A tyrosine on a loop of this Klebsiella fimbrial protein sits among side chains from two helices of a 93-residue minibinder. Nearby, the binder's first strand pairs with a target strand, backbone to backbone.

Target sequence: TTPSQKTIKMDVTCPQGSVGNKLYYWFNPVNGTSSAGDGIIDNMITGTEAANNVGVIFKIDNKPIIFYDAETYSFDKAQASQNFTFTADYYRMSDNSAEVSSGHVKAMLEVVIQEE

Starting binder: GILEILFIAIEDADGGEEVDQDGEGELFDAEEVKVLLERFVESVLRQFPDITPEQEARMREVVEDAPDEANLYELSIYQHAILEAAGLLRAHQ

All structures and outcomes here come from computer predictions of the interface, with nothing measured. Each mutant makes one or more swaps in the incumbent, the best binder so far.

Problem: How does L89->M affect recognition of the target? This binder loop leucine rests on target W26.

Solution: Predicted recognition is essentially the same, so the starting design stays. Methionine also reaches W26, suggesting that either greasy side chain serves.

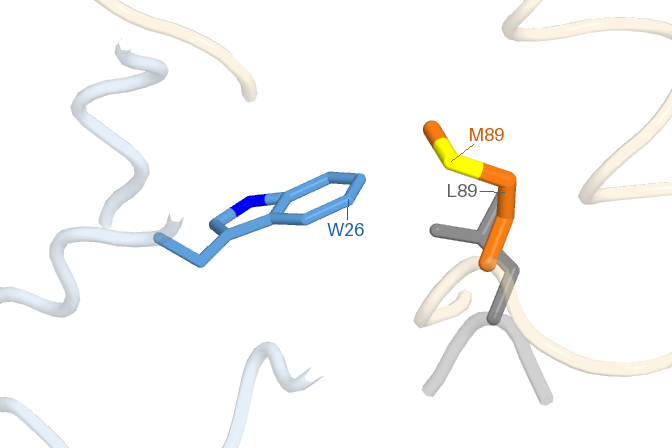
L89->M beside target W26, with the old side chain gray, the new one orange and target residues blue. Only one of the repeated predictions is pictured each time, with dashes for its possible hydrogen bonds; the text counts only contacts that most of the models share.

Problem: Keep, cut or indifferent on E4->F? This first-strand glutamate touches target I113 and pairs with its backbone.

Solution: Indifferent; modelled binding is flat. Phenylalanine preserves both interactions, and backbone pairing probably cares little about this side chain.

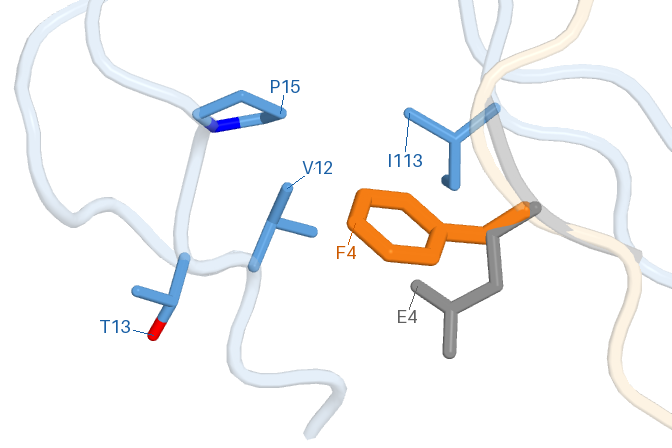
E4->F with target V12, T13, P15 and I113.

Problem: Does L3->W + E17->T strengthen the binder's hold? First-strand L3 lies against target I113 and E115, while second-strand E17 meets target K6.

Solution: No, predicted binding stays roughly where it was. Tryptophan reaches further, to target residues including C14, P15 and L23, and hydrogen-bonds to E115. Threonine still meets K6. Lost packing at binder I8 and D12 may offset the gains.

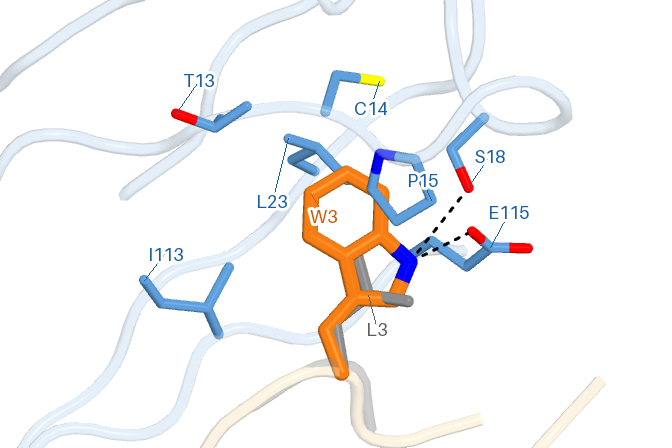
L3->W with target C14, P15, L23, I113 and E115.

Problem: What does E11->Q + G23->P + V44->I do to recognition? Binder E11 forms a salt bridge with target K106, loop residue G23 has no regular partner, and first-helix V44 touches the target's loop tyrosine, Y68.

Solution: Predicted recognition improves, making this the incumbent. Glutamine stays against K106 without the salt bridge, proline reaches target M108, and isoleucine keeps Y68. A stiffer loop or fuller packing could help, but no swap can be credited alone.

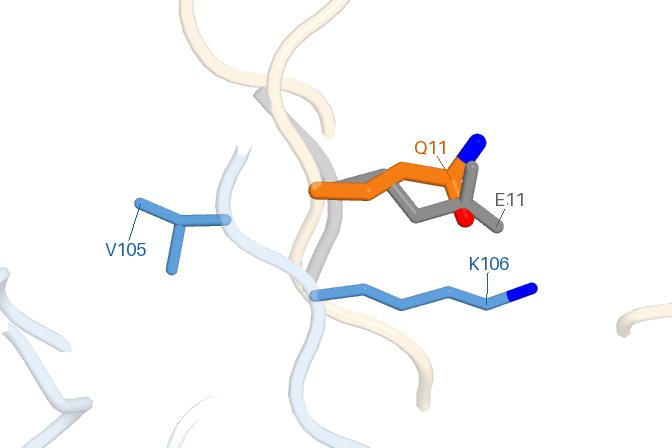
E11->Q with target V105 and K106.

Problem: What's the call on L36->F: keep, cut or indifferent? The leucine, in the binder's first helix, touches target N31.

Solution: Indifferent; computed binding is level. The ring adds target M44 alongside N31, apparently too little to matter.

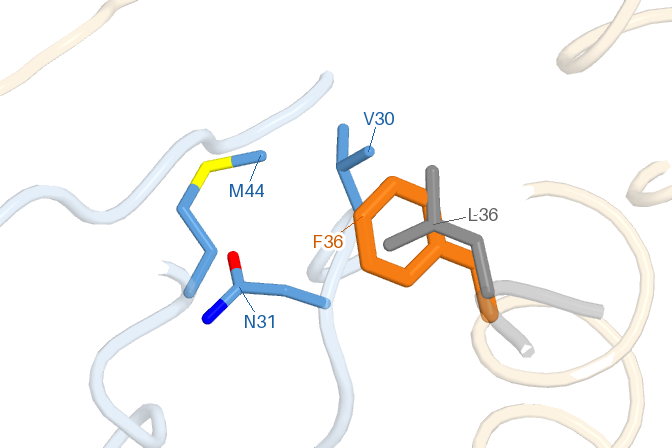
L36->F with target V30, N31 and M44.

Problem: Does A9->K + S43->G tighten the grip? First-strand A9 contacts target M108, while first-helix S43 only grazes target G32, T33 and Y68.

Solution: Yes, predicted binding strengthens, and both swaps join the incumbent. Lysine spans target K106 and M108, so its long hydrocarbon stem may add packing despite the neighbouring positive charge. Glycine makes little contact, and its contribution cannot be separated.

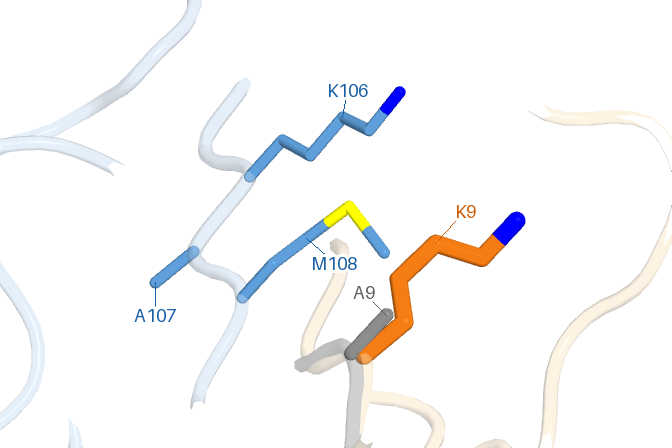
A9->K with target K106, A107 and M108.

Problem: How does recognition respond to G1->Y + I2->T + I8->Y? Binder G1 pairs with target E115, and I2 touches target V112 and Q114. Binder I8 pairs with target L109 and nestles against the target's own I8 and M10.

Solution: Predicted recognition suffers badly. The binder repositions, with Y1 now near target Y90, T2 pairing with target G103 and V105, and Y8 with target V111. The bulky rings may not fit the original strand alignment.

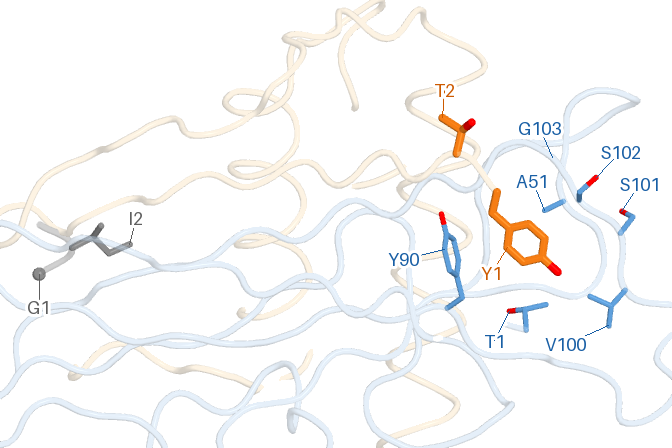
G1->Y + I2->T near target A51, Y90 and G103, with the old binder laid onto the new pose.

Problem: Keep, cut or indifferent on G43->F + I44->K + Q47->M? In the first helix, G43 skims target T33 and Y68, I44 and Q47 both contact Y68, and Q47 hydrogen-bonds to the backbone of target F67.

Solution: Cut; modelled binding is far worse. Phenylalanine meets T33, lysine lies against Y68, and methionine moves to target A36. Losing the hydrogen bond and putting a charge in a greasy cluster are both plausible costs.

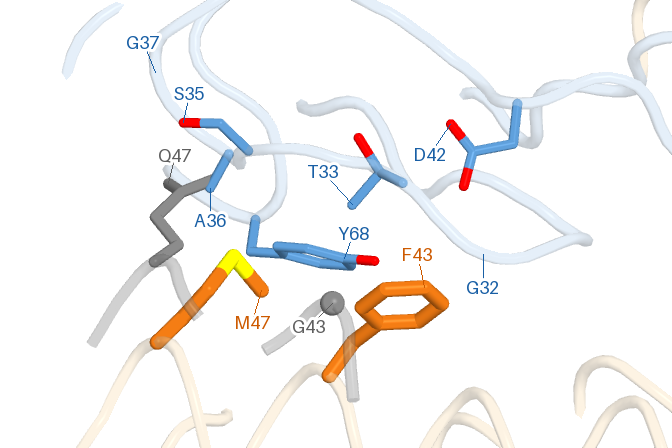
Q47->M + G43->F with target T33, A36 and Y68.

Problem: Does E4->I strengthen the hold? Binder E4 both touches and pairs with target I113.

Solution: No, predicted binding hardly moves. Isoleucine keeps the backbone bond but loses the packing, and binder I2 changes partners. As with phenylalanine, the backbone seems to be what counts.

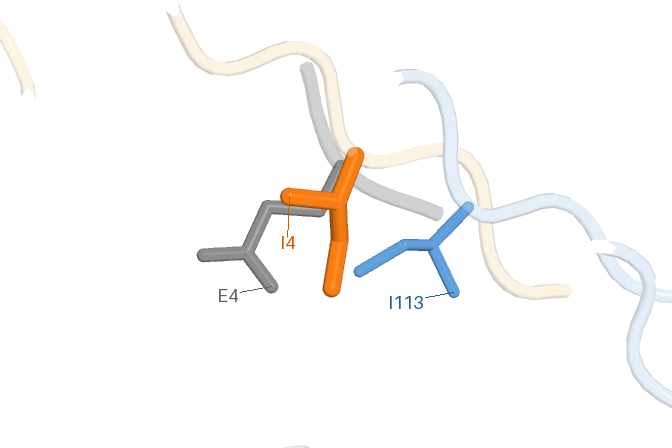
E4->I beside target I113.

Problem: What is the effect of R46->M on recognition? This first-helix arginine lies along target S34 and S35 and hydrogen-bonds to the backbone of T33 and S34.

Solution: Recognition looks much the same in the model. Methionine covers target S34 through A36, perhaps making up in packing for the lost bonds.

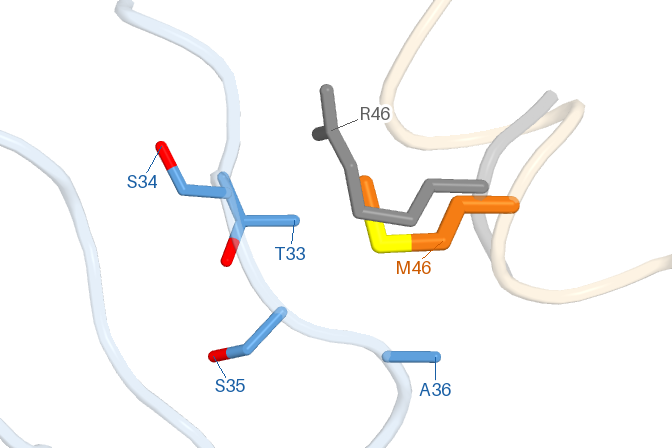
R46->M with target T33, S34, S35 and A36.

Problem: Is E26->V + R90->N one to keep, cut or shrug at? These binder loop residues form salt bridges with target K106 and E71 respectively, and E26 also touches target M108.

Solution: Shrug; predicted binding is flat. Valine retains M108, while asparagine finds no lasting partner. Both bridges look dispensable, possibly because water competes for those charges.

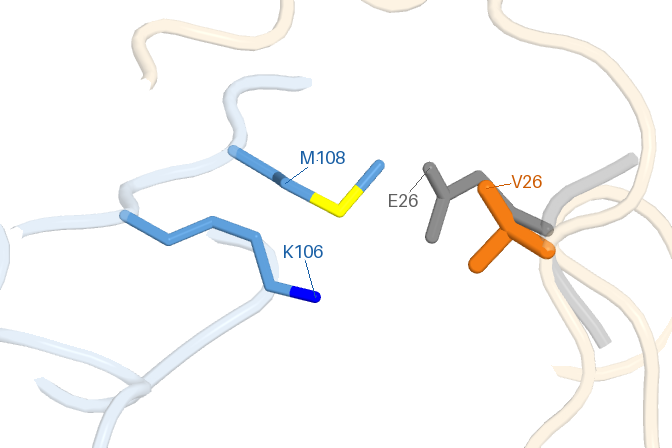
E26->V with target K106 and M108.

Problem: Does F40->L give a firmer hold? This first-helix ring contacts target N28, P29 and Y68.

Solution: No, computed binding gets weaker. Leucine keeps only Y68, suggesting that the broad ring is needed to span this patch.

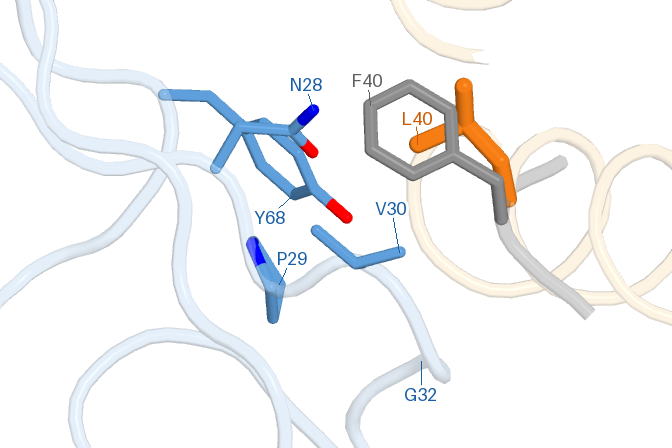
F40->L with target N28, P29 and Y68.

Problem: How does L3->G + F7->V + L36->Q change recognition? Binder L3 sits against target I113 and E115, F7 against target V30 and E110, and L36 against target N31 and M44.

Solution: Predicted recognition falls sharply. Glycine and valine scarcely reach the target, glutamine keeps only N31, and the strand's tip loses backbone pairing. Removing so much hydrophobic surface probably loosens the strand.

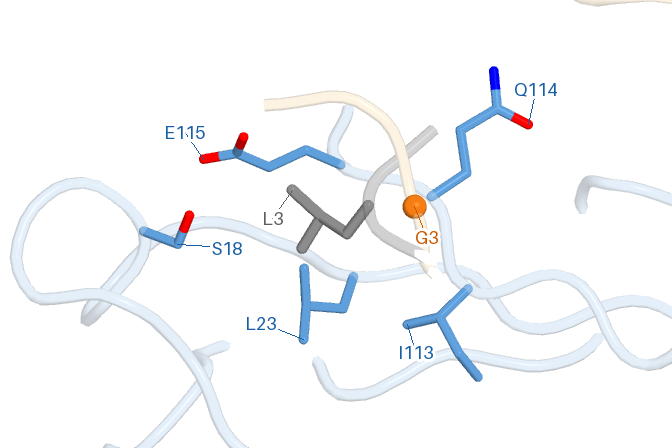
L3->G with target L23, I113 and E115.

Problem: Keep, cut or indifferent on G1->Y + L3->M + P23->D? Binder G1 and L3 pair with target E115 and I113 respectively, and P23 now only brushes target M108.

Solution: Cut; predicted binding worsens greatly. Both pairings survive, methionine adds target C14 and L23, and aspartate still brushes M108. Binder D12 and Q21 lose hydrogen bonds, but the contacts don't clearly explain so large a drop.

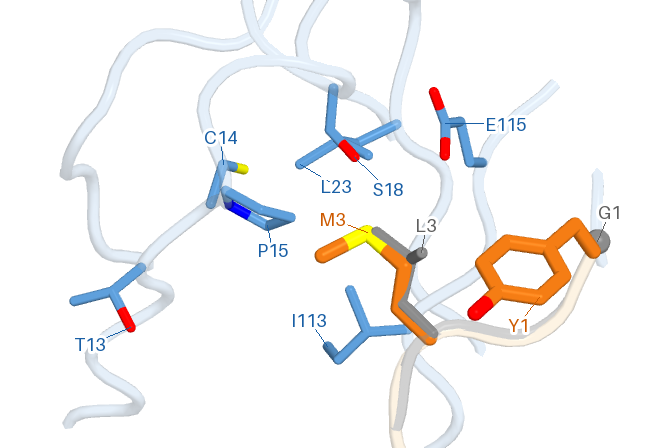
L3->M + G1->Y with target C14, L23, I113 and E115.

Problem: Does D12->N improve the grip? This first-strand aspartate hydrogen-bonds to target H104 and the backbone of V105.

Solution: No, expected binding stays about level. Asparagine keeps V105 and gains bonds to target G103 and Y90 but loses the one to H104, seemingly an even trade.

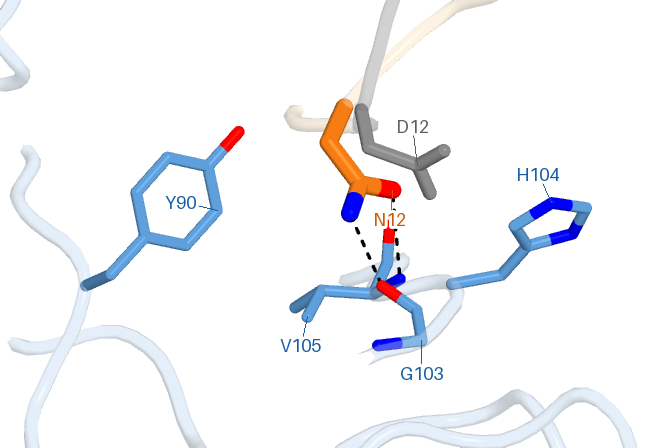
D12->N with target Y90, G103, H104 and V105.

Problem: What happens to recognition with Q21->F + L75->S + L83->V? Binder loop residue Q21 hydrogen-bonds to the backbone of target K9. In the third helix, L75 grazes target V30, and L83 bridges target W26 and Y68.

Solution: Modelled recognition suffers heavily. Phenylalanine exchanges the bond for contact with target I8 and M10, serine sits clear of the target, and valine loses W26. Any of these could contribute.

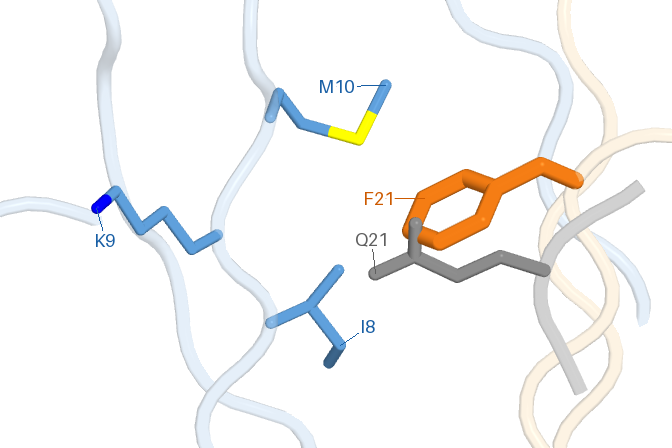
Q21->F with target I8, K9 and M10.

Problem: What's the call on E17->L: keep, cut or indifferent? In the incumbent, this second-strand glutamate touches target S4, K6 and Y90 and lies close to target D89.

Solution: Keep; predicted binding improves, and this mutant becomes the incumbent. Leucine settles against D89 and Y90, probably easing repulsion between negative charges while adding hydrophobic contact. Threonine also removed the charge without a gain, though alongside L3->W in an earlier design, so neutrality alone may not suffice.

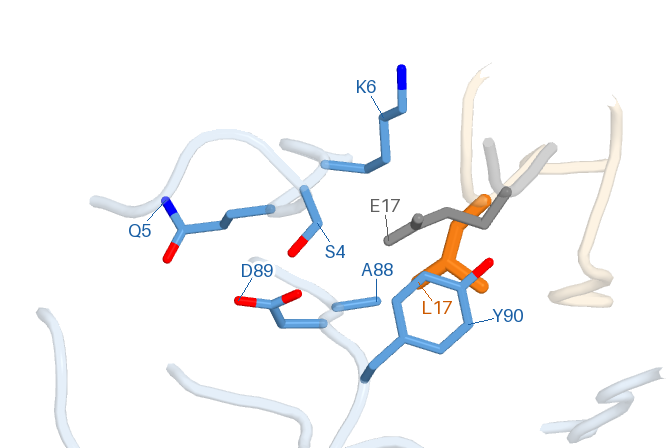
E17->L with target S4, K6, D89 and Y90.

Problem: Does F7->N + I44->F strengthen the hold? Binder F7 covers target V30 and E110, and I44 leans on target Y68.

Solution: No, predicted binding gets much weaker. Asparagine makes only glancing contact, and binder L72 also loses V30, while F44 stays on Y68. Uncovering V30 is a likely cost, though crowding at position 44 cannot be excluded.

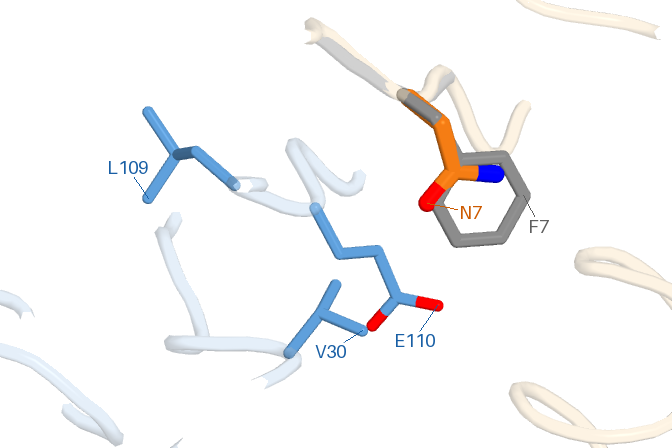
F7->N with target V30, L109 and E110.

The best design overall carries A9->K + E11->Q + E17->L + G23->P + S43->G + V44->I. It is predicted to bind far better than the start, with a confidently modelled interface.

Final binder: GILEILFIKIQDADGGLEVDQDPEGELFDAEEVKVLLERFVEGILRQFPDITPEQEARMREVVEDAPDEANLYELSIYQHAILEAAGLLRAHQ

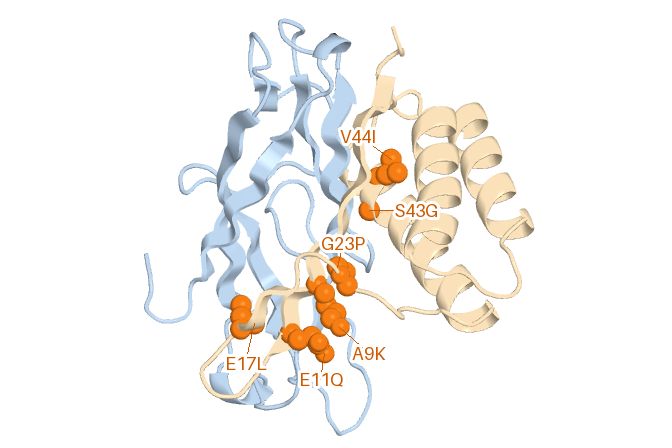
The final complex, with the target pale blue, the binder pale orange and side chains that differ from the start as orange spheres.

The predictions favor a binder whose first strand pairs along target V105 to E115, with hydrophobic side chains at binder positions 3, 6, 8 and 10 and phenylalanine at 7. Around target Y68 and W26, they favor a greasy cluster: an aromatic ring at binder position 40, supported by I44 and L83, with Q47 bonding to the target backbone. Beside target D89 and Y90, leucine suits position 17 better than glutamate. Binder K9, Q11, P23, G43 and I44 belong to the favored design, though each arrives in company.

Binder positions 4, 12, 26, 46, 89 and 90 tolerate the alternatives tried, and extra contacts alone promise no gain. The predictions argue against shrinking binder F40. Less certainly, because the swaps come in groups, they discourage stripping bulk from positions 3, 7 and 83, placing tyrosine at 1 or 8, adding charge at 23 or 44, and giving up the hydrogen bonds that Q21 and Q47 make to the target backbone.